User: The target is a bacterial SCP2 domain-containing protein: MKKLLAGVLVSAIAFAKPVFMDAEWAKQFCEVWNNTPELVEKLGKSESWTEVPERKLFLYRKDCGPEKQIQLTIKNENGRAVCVYGGWKKDEKTDNDFLMYADTKRWLEMGRKEYGPMKAMLFGRLKFEGPRFVAMKNMGPFEAFLDKIDEVEADTSRCP
The starting minibinder is: SEDEKRLEDLSIEYGLLVQLYNEDEAKIAAGLATEKDKRNNEEMKKMIKKTYKKVVAAAKKVN

Computed backbone of the complex, before any changes:
Amino acid sequence: MKKLLAGVLVSAIAFAKPVFMDAEWAKQFCEVWNNTPELVEKLGKSESWTEVPERKLFLYRKDCGPEKQIQLTIKNENGRAVCVYGGWKKDEKTDNDFLMYADTKRWLEMGRKEYGPMKAMLFGRLKFEGPRFVAMKNMGPFEAFLDKIDEVEADTSRCP
Amino acid sequence: SEDEKRLEDLSIEYGLLVQLYNEDEAKIAAGLATEKDKRNNEEMKKMIKKTYKKVVAAAKKVN
């Protein structure tokens, strides 16, 4: 009678998944970043990206409003662009940093690889503020970033 | 075809570069741009010229 009853109890334990683009989502996405060579290694060796030692990405879901933004802090060290913080916005955006926002629907379309960053920006599906030259010089990593948006399992039906 | 897809991709890139360039030029004209913004937009202009040449070359391959 042994292990079967215990097995049922263990399977009933579930952790709540994050709300898409909340602080826990951003923490988990920071780990996804660090496991993505197109981000870590390609940006880490990019002359335009590494012009400064640190860049922040601020993201939000446009249909949820701009009040709760997440922040990813990316440090450039030893030829690598490493995410060292993922969570709620805690620092001010500088001229070296990026702000990106889109409706939830559009974030999910990009994560499913329905279109890339250039098409998304051209047709207003992704709004982008920050160093345009750096973004345009690093489109491969930018595409990889967007492709990973749905890698963290998250509740997209609610706002953070 | 492969050639048609490349032409489409290059045309999208060209369109985006022009859009971003024009937005920054408007910012400059309004007196709202930093020196870094102006320098970045000069680099954007160089990218537009390079991409235009690629569009023209890709269009010839489709014909």
Where do they meet?

Expert: Two binder helices cover a largely helical, hydrophobic site. On helix 1, I12, L16, L17 and L20 lie against a patch that includes target M118, M121, L122 and M136, while helix 2 reaches target F133 and M136. Target K119, R132 and K137 add positive charge. The structures are computed, and every effect on binding is a judgment drawn from a prediction model's assessment of the interface, not a measurement. Each mutant is compared with the template, the best design so far.

User: What does M to E at position 47 do?

Expert: Computed binding goes down, so the template stays. On helix 2, M47 rests against target M136 and K137. Glutamate forms a salt bridge with K137 but leaves M136, suggesting that the charge pair does not repay the lost hydrophobic contact.

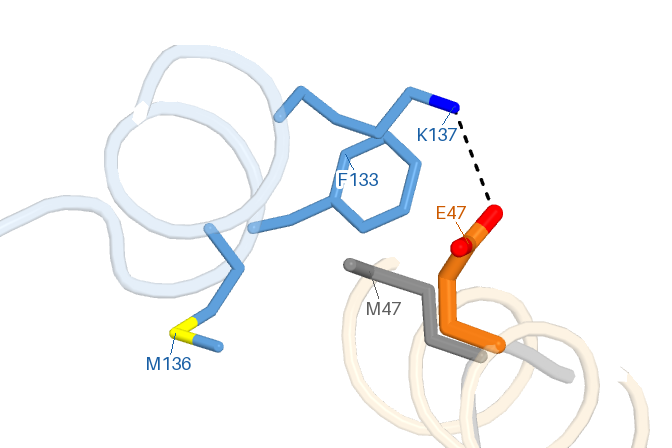
M to E at position 47, with the old side chain gray, the new one orange and target F133, M136 and K137 blue. These views use one predicted model apiece and draw its polar contacts as dashes; the text goes by what most predictions agree on, which may be fewer bonds.

User: And N to E at position 40?

Expert: Predicted binding is about the same, and N40 remains. Both side chains reach from helix 2 to target F133. Glutamate also brings its negative charge near target E51, with no evident net cost.

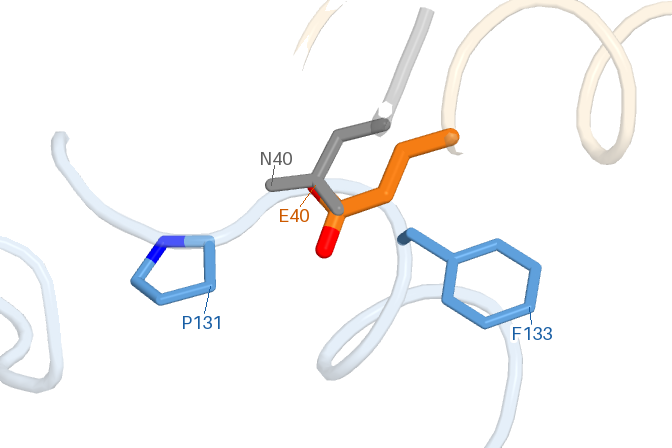
N to E at position 40, beside target P131 and F133.

User: What about L to Y at position 16 with K to S at position 36?

Expert: Predicted binding is far weaker, and both are dropped. Y16 meets the same target residues as leucine: M118, M121, L122 and M136. On helix 2, S36 gives up lysine's hydrogen bond to target N96 and only grazes target D95, while binder N40 loses target F133. A bulky ring with a polar hydroxyl may suit the hydrophobic patch poorly, but either mutation could be responsible.

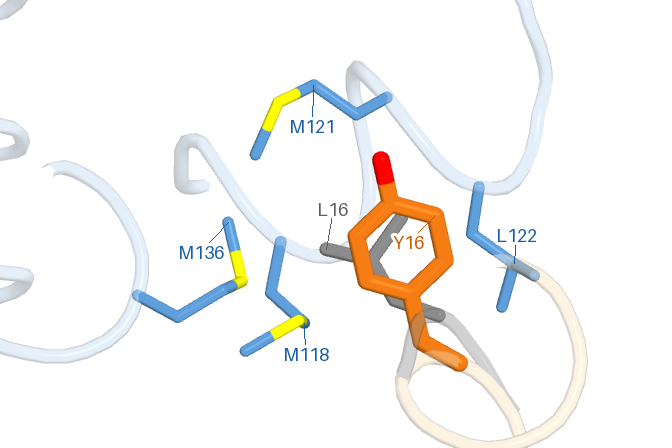
L to Y at position 16, among target M118, M121, L122 and M136.

User: How does L to W at position 16 fare?

Expert: Computed binding goes down sharply, so L16 stays. The mutant cannot be placed on the target with confidence, leaving its contacts unknown. Tryptophan is plausibly too large for the space leucine fills among the target's methionines.

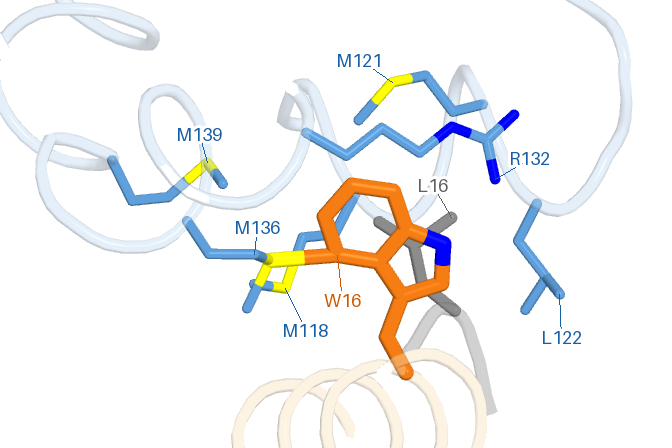
L to W at position 16, with target M118, M121, L122 and M136.

User: And L to W at position 20?

Expert: Computed binding goes up, and this mutant becomes the template. L20 contacts target R132 and M136; tryptophan keeps both and extends to M121 and F128. Its broad ring may cover this surface more fully, although binder L16 loses contact with target L122 and M136.

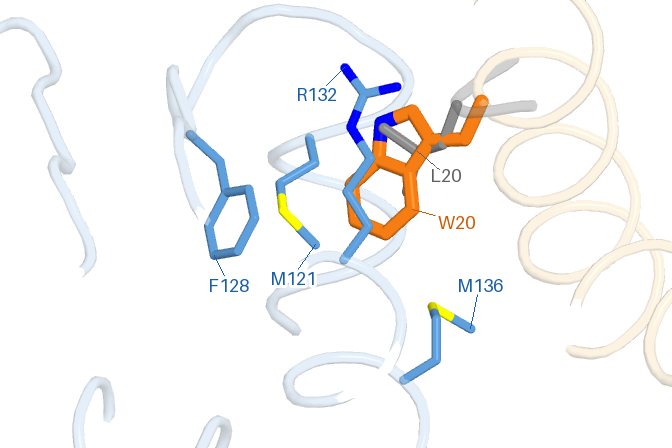
L to W at position 20, with target M121, F128, R132 and M136.

User: What happens with M to D at position 44?

Expert: Predicted binding is weaker, so M44 is retained. This helix 2 methionine only brushes target R132 and M136. Aspartate makes a salt bridge to R132, and binder K36 gains one to target D95, but binder I12 loses target L122 and W20 loses target F128. Again, charge pairs seem a poor exchange for hydrophobic packing.

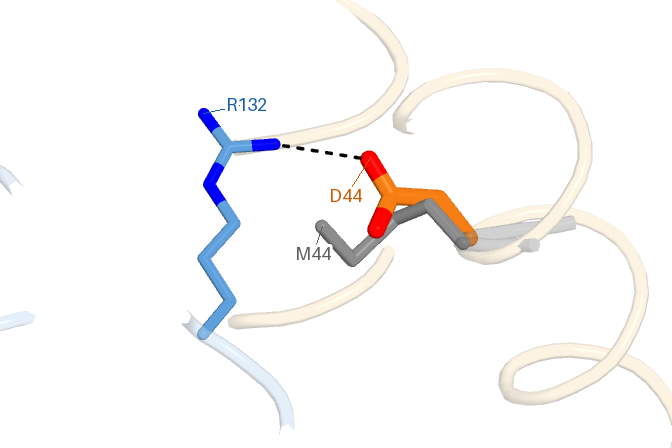
M to D at position 44 near target R132, with the old binder overlaid on the new pose.

User: What about I to V at position 12?

Expert: Computed binding holds steady, and the template keeps I12. Valine, one carbon smaller, still meets target M118 and K119 but no longer reaches L122, a contact that appears dispensable here.

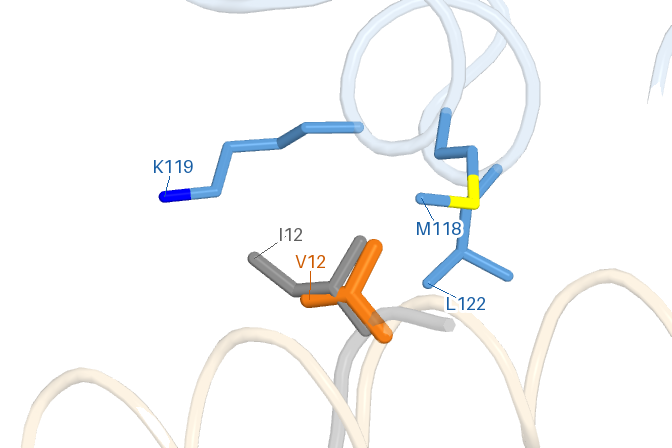
I to V at position 12, with target M118, K119 and L122.

User: And G to Y at position 15?

Expert: There is little change in predicted binding, so G15 stays. This helix 1 glycine hardly reaches target L122. Tyrosine lies against it, and binder L16 regains it too, yet the added contacts bring no clear benefit.

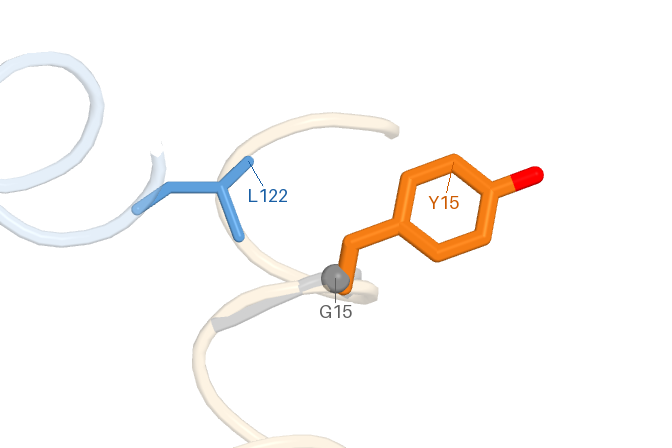
G to Y at position 15, beside target L122.

User: What do N to E at position 40 and M to F at position 44 do together?

Expert: Predicted binding is stronger, and both join W20 in the template. Where M44 only skims target R132 and M136, F44 sits firmly against R132, whose flat guanidinium group and long side chain can suit an aromatic ring. Position 40 stays in light contact with target F133 and now grazes R132. F44 is the likelier contributor, since E40 alone is neutral in the starting design, but neither is isolated on this template.

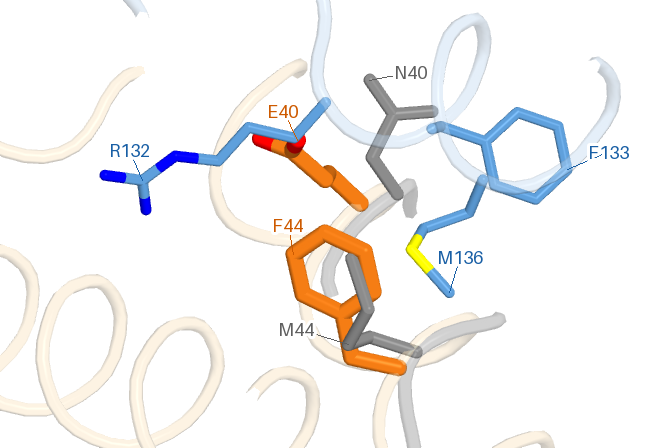
M to F at position 44 and N to E at position 40, with target R132, F133 and M136.

User: How about I to V at position 12 with L to Y at position 16?

Expert: Computed binding goes down steeply, and neither is kept. In the template these positions together cover target M118, K119, M121 and L122; the mutant has no reliable modelled placement. Valine alone is tolerated on an earlier template, so suspicion falls on tyrosine, in line with the other aromatic mutants at 16.

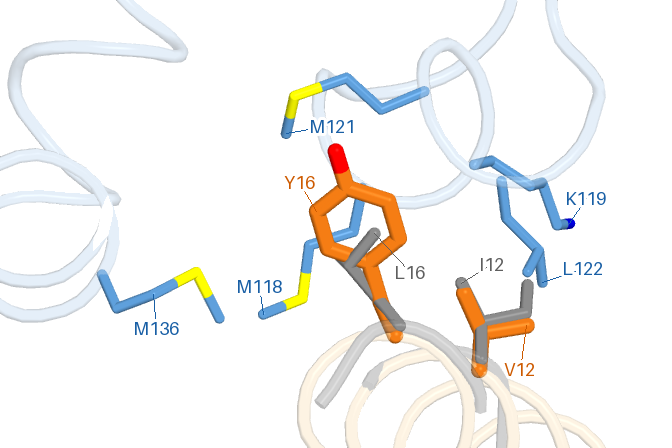
L to Y at position 16 and I to V at position 12, with target M118, K119, M121, L122 and M136.

User: And W to F at position 20 with E to Q at position 40?

Expert: Predicted binding is essentially unchanged, so the template stands. The smaller ring keeps target R132 and M136 but loses M121 and F128. Meanwhile, binder Q40 and F44 close on target F133, and L16 regains target M136, which may compensate.

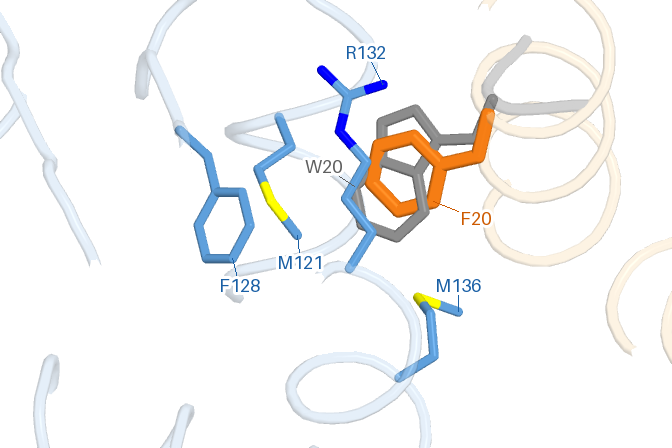
W to F at position 20, with target M121, F128, R132 and M136.

User: What about W to T at position 20 with D to Y at position 24?

Expert: Computed binding stays level, and neither is carried forward. Of tryptophan's target partners, threonine retains only R132. Y24, on helix 1, grazes target R132 as aspartate does, and also F133. Elsewhere, binder L16 gains target M136, E40 gains target F133 as M47 loses it, and K36 forms a salt bridge with target E51. These shifts may offset the missing ring, though the two mutations cannot be separated.

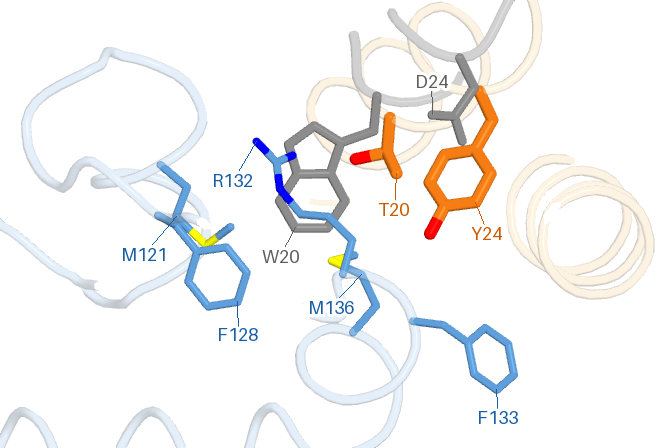
W to T at position 20 and D to Y at position 24, with target M121, F128, R132, F133 and M136.

User: What does I to M at position 12 do?

Expert: It makes predicted binding much weaker, so I12 stays. Methionine keeps target K119 and L122 but loses M118. Isoleucine and valine both hold M118, suggesting that a compact, branched side chain fits here better than a long, flexible one.

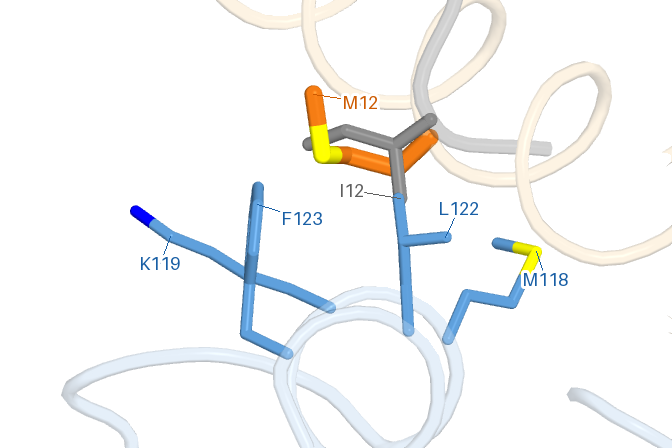
I to M at position 12, with target M118, K119, L122 and F123.

User: And D to G at position 24?

Expert: Computed binding goes up, and G24 enters the template. Aspartate makes only glancing contact with target R132, and glycine has no consistent partner. The gains lie elsewhere: binder L16 meets target M136, and E40 and F44 both meet target F133. Removing the side chain may let the helices settle more snugly, even though glycine generally destabilizes helices.

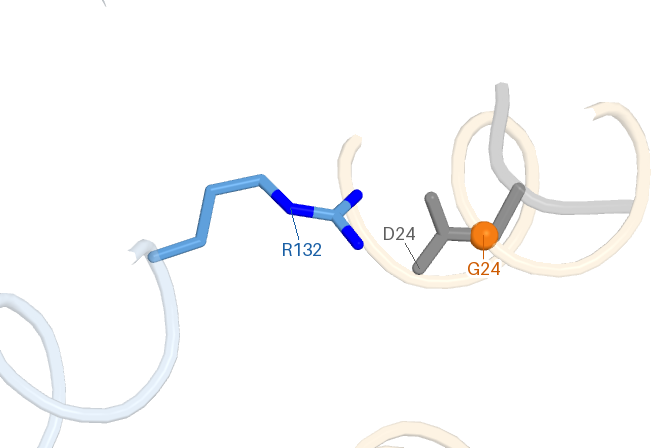
D to G at position 24, near target R132.

User: How does W to F at position 20 fare on this template?

Expert: Predicted binding hardly moves, and W20 is kept. Phenylalanine holds target M121, R132 and M136 while giving up F128 and A135, and binder M47 loses target F133. The smaller ring apparently covers enough of the site.

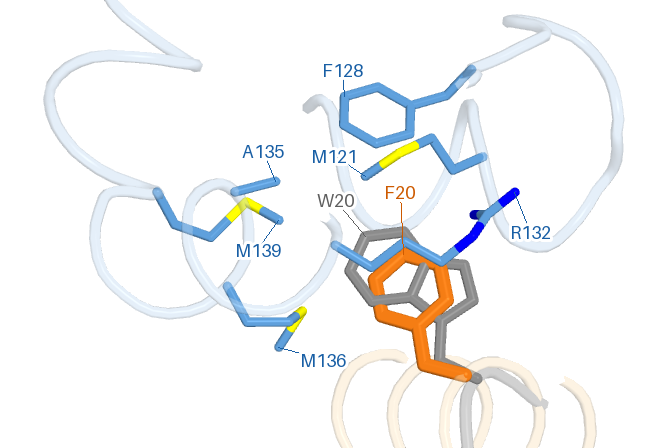
W to F at position 20, with target M121, F128, R132, A135 and M136.

User: What about E to Q at position 25?

Expert: Computed binding is much the same, so E25 remains. Neither side chain at this helix 1 position makes lasting contact with the target, which probably explains why the charge matters little.

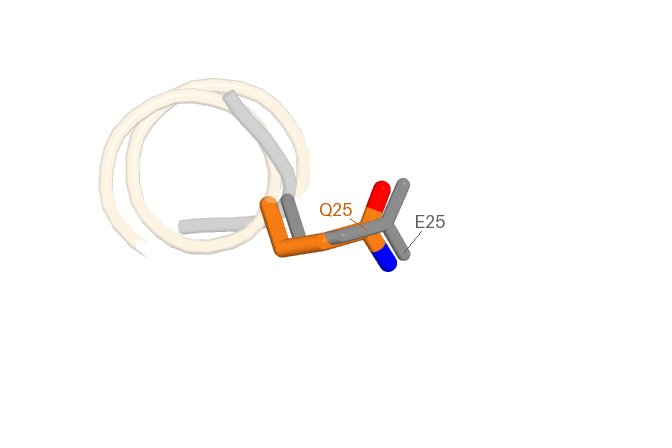
E to Q at position 25, with no target residue near enough to show.

User: And E to Q at position 8 with M to W at position 47?

Expert: The pair gives weaker predicted binding and is set aside. On helix 1, E8 forms a salt bridge with target K119, whereas glutamine finds no steady partner. W47 keeps methionine's contacts with target F133 and M136 and adds K137. The cost could come from the lost charge pair, the bulkier ring or both.

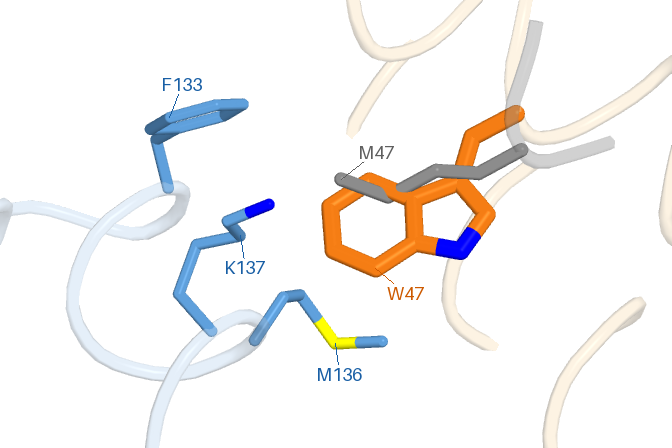
M to W at position 47, with target F133, M136 and K137.

User: Which design is best overall?

Expert: The best in the series is: SEDEKRLEDLSIEYGLLVQWYNEGEAKIAAGLATEKDKRENEEFKKMIKKTYKKVVAAAKKVN
It carries L to W at position 20, D to G at position 24, N to E at position 40 and M to F at position 44. Its predicted binding is far stronger than the starting design's, and its interface is modelled with confidence.

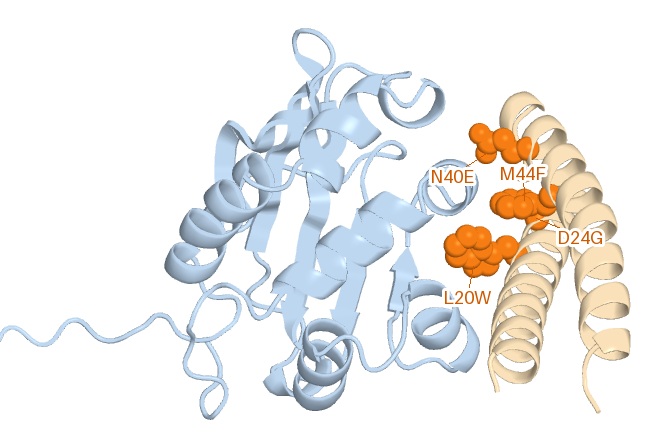
The final complex, with the target pale blue, the binder pale orange and side chains that differ from the start as orange spheres.

User: What does this target want from a binder?

Expert: The predictions favor hydrophobic side chains sized to each part of the site. Around target M118, they favor compact ones: isoleucine or valine at binder position 12 and leucine at 16. Methionine at 12 and large aromatics at 16 are the choices to avoid.

Around target R132, rings are welcome. Tryptophan at binder position 20 outranks leucine, though phenylalanine does about as well on later templates, as does threonine paired with Y24. The predictions also favor F44 together with E40, against target R132 and F133, and glycine over aspartate at 24.

Methionine is the preferred residue tried at binder position 47, beside target M136. Acidic residues at 44 or 47 weaken predicted binding despite forming salt bridges. The best design keeps those positions nonpolar and makes its charge pairs through E8, E23 and K36, with target K119, R132 and E51 respectively.